# A nanobody against a Sphingomonadales carrier domain

The target, a carrier domain-containing protein from Sphingomonadales: MKNDVIIADIAVMLRNIKRDDNLEIGPNTQISMLGIDSLDFVDLMFMIEERYDILVEFNANTDGTFPFDTVGCAADAVRLLIEQKHQTA

The starting nanobody: QVQLVESGGGLVQPGGSLRLSCVDSRSTSSILLANWYRQAPGKERELVAALAFEVFIEYADSVKGRFTISRDNAKNTVYLQMRDLKPEDTAVYYCNLLLLRSREFTPWGQGTQVTVSS

Backbone model:
Amino acid sequence: MKNDVIIADIAVMLRNIKRDDNLEIGPNTQISMLGIDSLDFVDLMFMIEERYDILVEFNANTDGTFPFDTVGCAADAVRLLIEQKHQTA
Amino acid sequence: QVQLVESGGGLVQPGGSLRLSCVDSRSTSSILLANWYRQAPGKERELVAALAFEVFIEYADSVKGRFTISRDNAKNTVYLQMRDLKPEDTAVYYCNLLLLRSREFTPWGQGTQVTVSS
């Protein structure tokens, strides 16, 4: 699956969460700049899990780095999870 | 039936430290979102800190740099480390968890009192 498709899907999810169809969202958009809170983040993760039928898990030992810094980074992470599921299925 | 137990509160001097703990009595479920709230007399309950999916952390502006939320997965316990405590931090502190198995927030526990007094 190409990252462009995943980026578009995440953009739709974020617009739904923020209830703002006019949000400009591209690969370099910083998710932290969209003003999402912790519950919004949970909603996004659930939407991703349902859309791609994957389980989202993170290593809690990550050195303060938010793994979903930009929408592009989020798409890369989702792509890897989808690929990992297909390899172990 | 699920009962959260908050602990670690007490009376401290300004500038002091406390570590609050929150234990889910049903230790078999993964925690998707852990929240700490506080409620001072005559005020509404407010969010203090949140930890979602072990990676997304949110703090109230009034506690940034002083409070740290964390969890110990082996003990299924959530912590709030409070440093440089101020009189305005005086409140009953409550833990609230969103659990994977139920996909519901836990009922409110009794909370733990934090009193910061000169």

The site was a largely hydrophobic helical face of the target, around Phe41, Val42, Met45 and Phe46, together with the neighboring loops. Numbering is sequential along each chain and follows no antibody scheme. All structures and binding effects here are a model's predictions, and none was measured. The starting nanobody served as the first working design.

## The helical face and the residues opposite it

With leucine in place of both Phe53 and Phe105, predicted affinity for the target fell. In CDR2, Phe53 had lain against the target's Phe41, Val42, Met45 and Phe58, while Phe105 in CDR3 had met the target's Leu39. The variant could not be placed reliably, perhaps because leucine offers less surface than a ring.

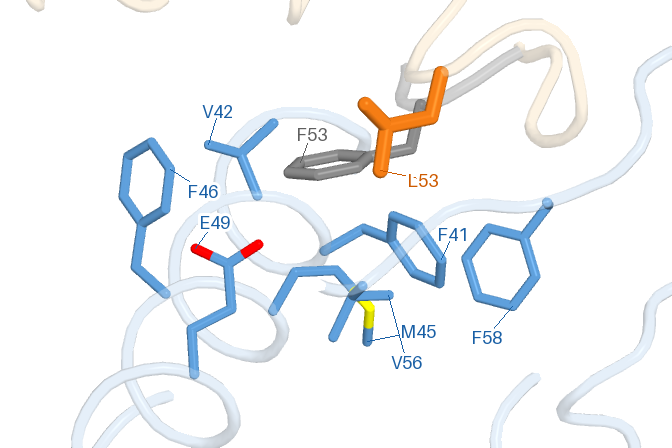
Leucine in place of Phe53, overlaid on the earlier pose near the target's Phe41, Val42, Met45 and Phe58, with the old side chain gray, the new one orange and target residues blue. These views use one predicted model apiece and draw its polar contacts as dashes; the text follows the consensus of the predictions, so the two can differ.

Computationally, the binder carrying glutamine in place of Ala50 bound less favorably than the working design. This CDR2 alanine had only grazed the target's Ser38. The new pose was uncertain, but a longer side chain may have lacked room.

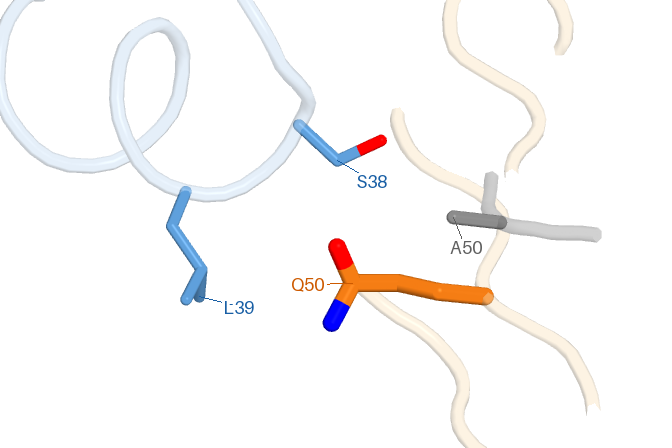
Glutamine in place of Ala50, with the target's Ser38 and Leu39.

With phenylalanine in place of Leu33 and glutamate in place of Leu98, the modelled association deteriorated sharply. Leu33 in CDR1 had rested on the target's Val42, which Leu98 in CDR3 brushed. No dependable pose emerged. Either extra bulk or a charge beside that nonpolar residue could have been responsible.

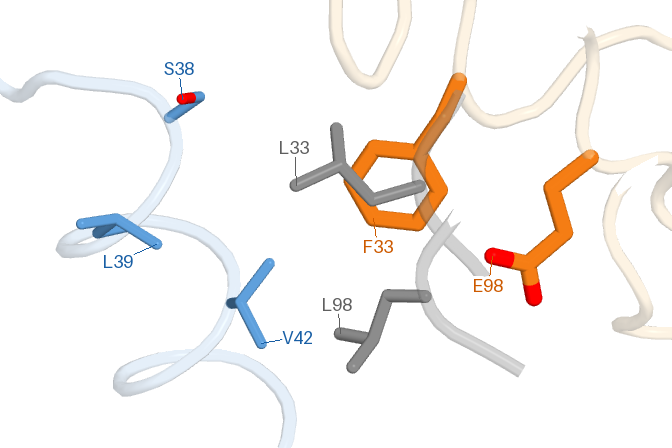
Phenylalanine in place of Leu33 and glutamate in place of Leu98, with the target's Ser38, Leu39 and Val42.

Threonine in place of Ile57 left the binder's predicted hold about as it was. Neither side chain at this CDR2 position made lasting contact with the target, which probably explains the indifference. The mutation was not kept.

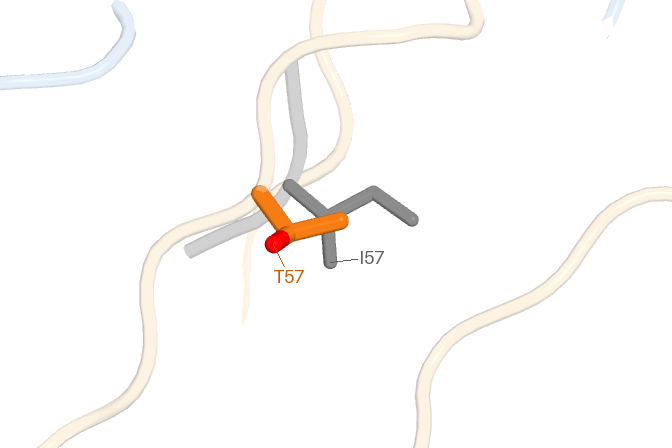
Threonine in place of Ile57, with no target residue close enough to draw.

With tyrosine in place of Asn35, the target was predicted to be bound far worse than by the working design. The CDR1 asparagine had been just within reach of the target's Ser38. The variant had no settled pose, and the large ring may have crowded that spot or disturbed the nanobody itself.

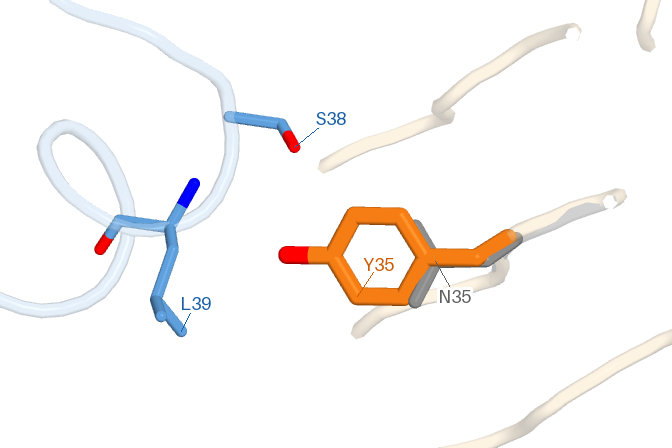
Tyrosine in place of Asn35, overlaid on the earlier pose near the target's Ser38 and Leu39.

## CDR1, CDR2 and the target's aromatic patch

With methionine in place of Phe53 and leucine in place of Val55, the binder was expected to bind less tightly. Both original CDR2 residues had touched the target's Phe41 and Phe58, and Val55 also reached its Pro67. The replacements were still hydrophobic, yet the pose became unclear, suggesting that shape mattered too.

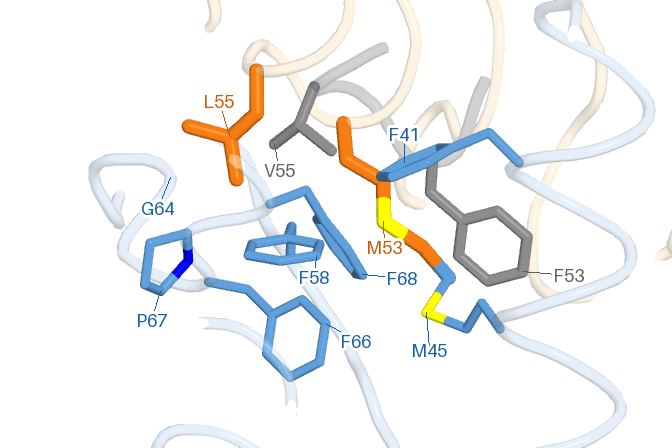
Methionine in place of Phe53 and leucine in place of Val55, with the target's Phe41, Met45, Phe58 and Pro67.

Putting isoleucine in place of Leu32 and phenylalanine in place of Glu58 lowered the predicted affinity. Leu32 in CDR1 had leaned on the target's Phe46. Glu58 in CDR2 had sat against the target's Asp37 and hydrogen-bonded to both the backbone and side chain of its Ser38. Phenylalanine cannot make those bonds, a plausible cost, although the pose was unreliable and the mutations were not separated.

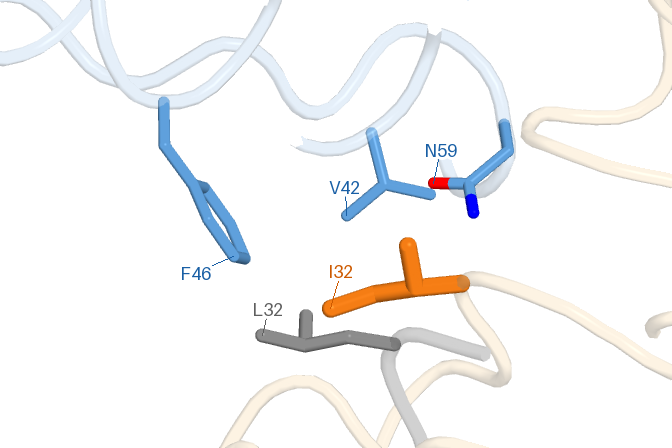
Isoleucine in place of Leu32, with the target's Val42, Phe46 and Asn59.

The variant with valine in place of Phe53, isoleucine in place of Glu54 and leucine in place of Phe56 was computed to bind far less favorably. Phe56 had covered the target's Ile36, Asp37, Ser38 and Phe41, whereas Glu54 had only skimmed the target's Ala60. Removing both CDR2 rings probably stripped away much of the packing, and no clear arrangement was found.

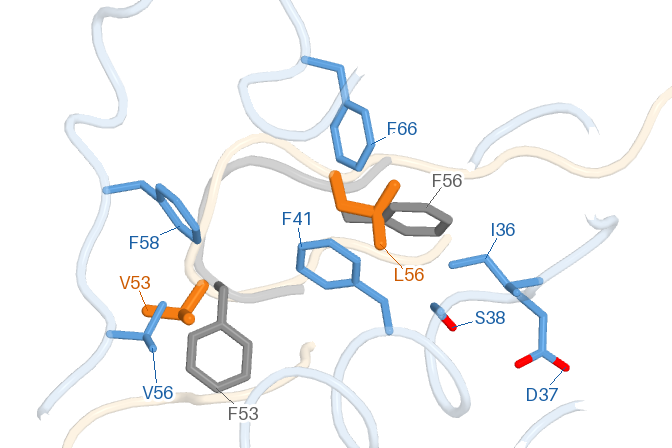
Valine in place of Phe53 and leucine in place of Phe56, overlaid on the earlier pose near the target's Ile36, Ser38, Phe41 and Phe58.

With leucine in place of Ala50, the association appeared to weaken in the model. The alanine's light contact with the target's Ser38 gave way to an uncertain pose. Since polar glutamine and nonpolar leucine both did worse here, size was the likelier problem.

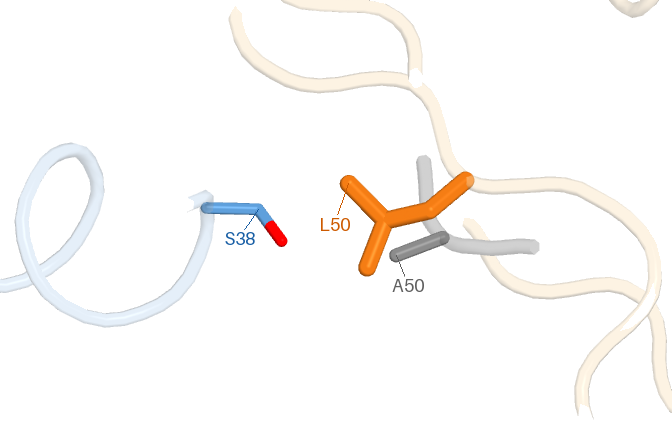
Leucine in place of Ala50, with the target's Ser38.

Glutamate in place of Leu33, aspartate in place of Glu54 and tryptophan in place of Phe56 together loosened the predicted hold. They put a charge where leucine had met the target's Val42, shortened the acid near its Ala60 and enlarged the ring over its Ile36 and Phe41. Without a trustworthy pose, the cause stayed open.

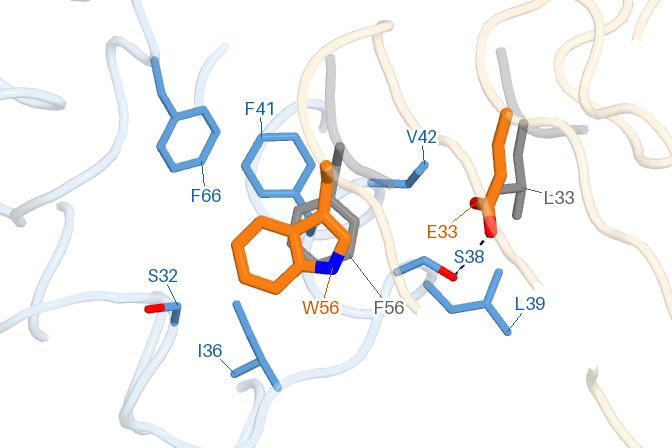
Tryptophan in place of Phe56 and glutamate in place of Leu33, with the target's Ile36, Ser38, Phe41 and Val42.

With valine in place of Leu32 and isoleucine in place of Val55, the target was predicted to be bound better. Ile55 kept the contacts with the target's Phe41, Phe58 and Pro67 and added its Phe68, while Val32 only brushed the target's Val42 and Phe46. Isoleucine extends valine while keeping its branching near the backbone, so it may have filled the aromatic patch more fully, though it was not tested alone. This variant became the working design.

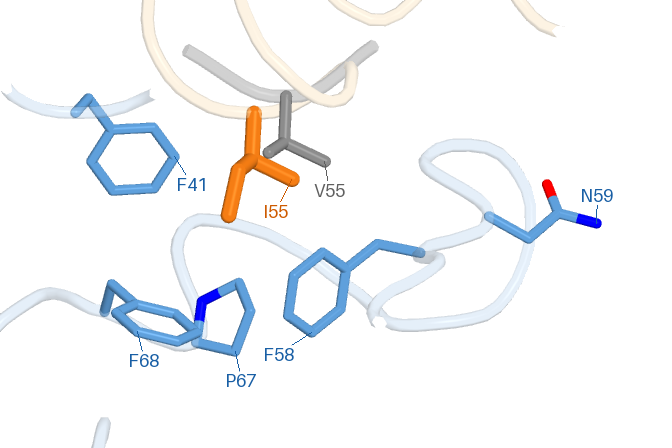
Isoleucine in place of Val55, with the target's Phe41, Phe58, Pro67 and Phe68.

With histidine in place of Ala50 and tyrosine in place of Phe56, the binder was expected to bind much less tightly. Both original residues had bordered the target's Ser38, and both replacements were larger and more polar. Crowding was plausible, but the pose was too doubtful to show it.

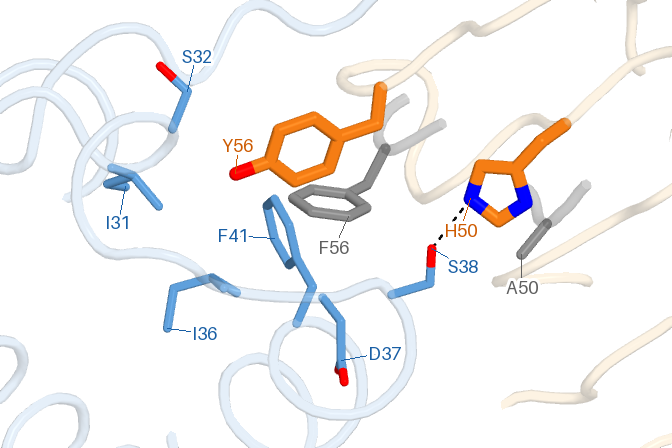
Tyrosine in place of Phe56 and histidine in place of Ala50, with the target's Ile36, Asp37, Ser38 and Phe41.

Predicted affinity dropped steeply with isoleucine in place of Ala52 and methionine in place of Phe53. Ala52 had lightly touched the target's Ser38, Phe41 and Val42, and Phe53 by then spanned the target's Phe41, Val42, Met45, Phe46 and Val56. The complex became poorly defined, perhaps from adding bulk in a close space while removing the ring beside it.

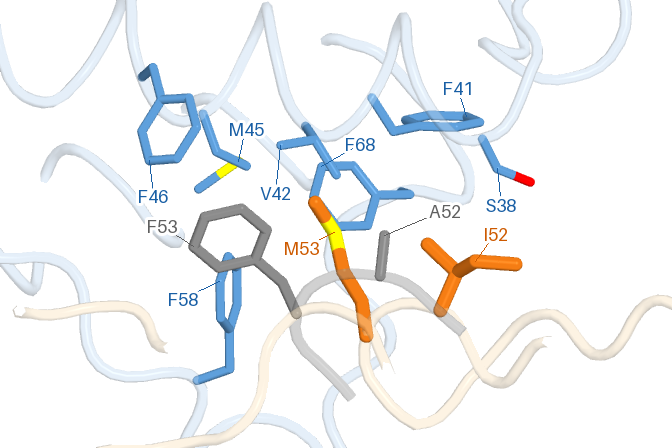
Methionine in place of Phe53 and isoleucine in place of Ala52, with the target's Ser38, Phe41, Val42, Met45 and Phe46.

## The rim of the site

Computationally, the binder carrying arginine in place of Leu100 bound far more favorably. The CDR3 leucine had merely grazed the target's Phe46 and Leu55. Arginine formed a salt bridge with the target's Glu49, lay along its Leu55 and hydrogen-bonded to the backbone of its Val56. A long chain with a charged tip seemed to suit this mixed surface, even though the binder's Arg103 lost its own bridge to Glu49 and its Phe53 lost contact with the target's Phe41. The mutation was carried forward.

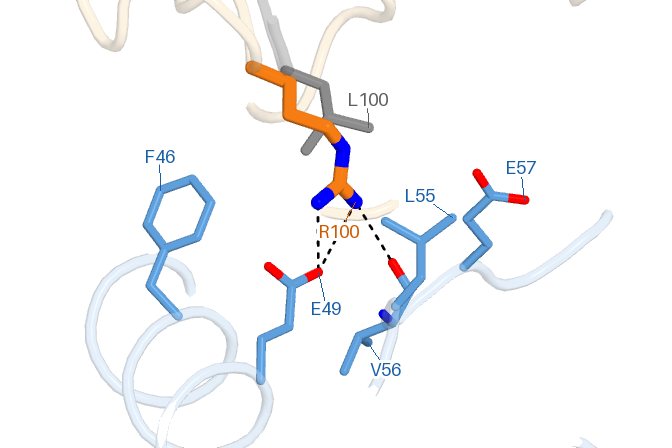
Arginine in place of Leu100, with the target's Phe46, Glu49, Leu55 and Val56.

With proline in place of Ile31, asparagine in place of Glu54 and threonine in place of Ile57, the modelled association improved. Glu54 had hardly reached the target's Phe58 and Ala60, whereas Asn54 hydrogen-bonded to the backbone of the former and settled against the latter. Binder positions 31 and 57 had no persistent contacts before or after. The amide was thus the most visible explanation, though proline may have stiffened CDR1. All three mutations entered the working design.

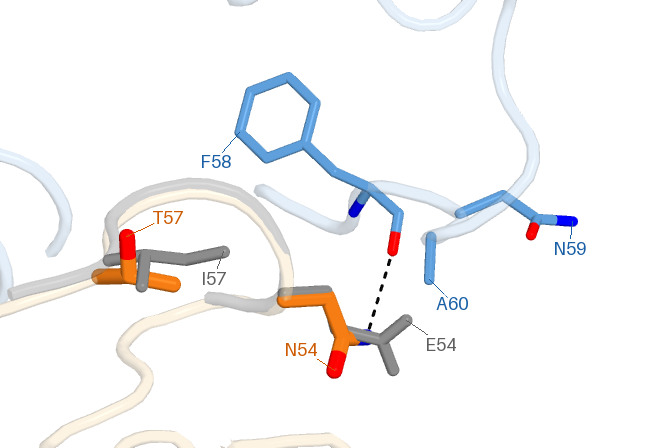
Asparagine in place of Glu54 and threonine in place of Ile57, with the target's Phe58, Asn59 and Ala60.

## Around the target's Ser38

Glycine in place of Leu33, isoleucine in place of Asn54 and aspartate in place of Glu58 left the predicted hold far looser. Glycine gave up the target's Leu39 and Val42. Isoleucine still met the target's Ala60 but lost the backbone hydrogen bond, and aspartate, apparently too short, lost the target's Asp37 and Ser38. The binder's Val32 also left the target's Phe46. New packing by the binder's Leu98 and Phe105 evidently did not compensate.

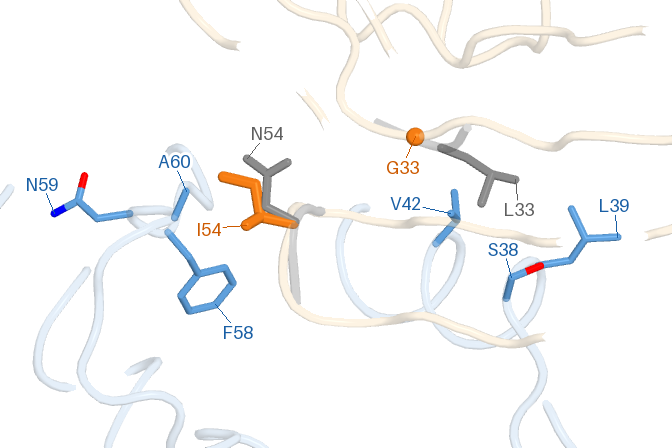
Isoleucine in place of Asn54 and glycine in place of Leu33, with the target's Leu39, Val42, Phe58 and Ala60.

With glutamate in place of Leu33 and histidine in place of Phe56, the target was predicted to be bound worse. Glu33 stayed against the target's Val42 and gained a hydrogen bond to its Ser38, but lost its Leu39. His56 retained the target's Phe41 and Phe66 while losing Ile36, Asp37 and Ser38. The lost packing seemed to outweigh the new bond and the added contacts of the binder's Phe53 with the target's Phe41 and of its Leu98 with Val42.

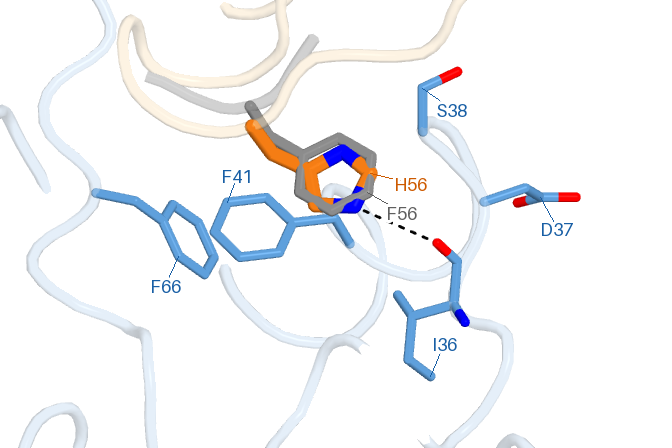
Histidine in place of Phe56, with the target's Ile36, Asp37, Ser38, Phe41 and Phe66.

## The interface as a whole

The best design carried Pro31, Val32, Asn54, Ile55, Thr57 and Arg100. Its interface was modelled with confidence, and it was predicted to bind far better than the starting nanobody.

Its sequence: QVQLVESGGGLVQPGGSLRLSCVDSRSTSSPVLANWYRQAPGKERELVAALAFNIFTEYADSVKGRFTISRDNAKNTVYLQMRDLKPEDTAVYYCNLLLRRSREFTPWGQGTQVTVSS

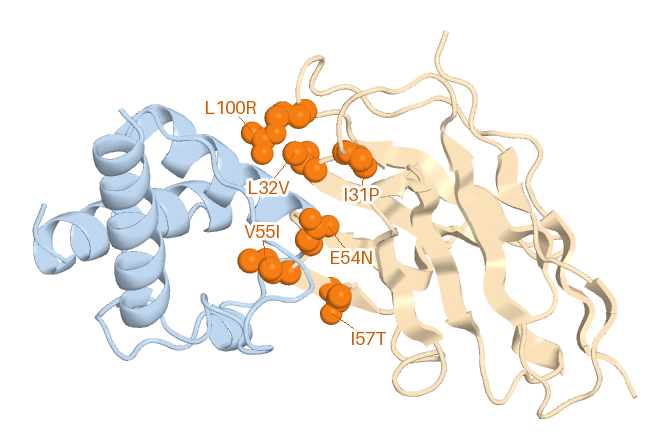
The final complex, with the target pale blue, the binder pale orange and the side chains that differ from the start as orange spheres.

The predictions favored a hydrophobic center. The binder's Phe53 and Phe56 covered the target's helix and adjoining loops, Ile55 sat among its aromatic residues, and Val32 and Leu33 met its Phe46, Leu39 and Val42. Every variant replacing either phenylalanine or Leu33 did worse, though always alongside other mutations.

Around that center, the predictions favored polar side chains of the right reach: the binder's Glu58 for the target's Ser38, Asn54 for the backbone of its Phe58, and above all Arg100 for its Glu49, with Arg103 pairing with its Glu50. They argued against bulk at the binder's Ala50 and Asn35 and, less certainly, against enlarging its Ala52, shortening its Glu58 or setting acids against the target's Val42.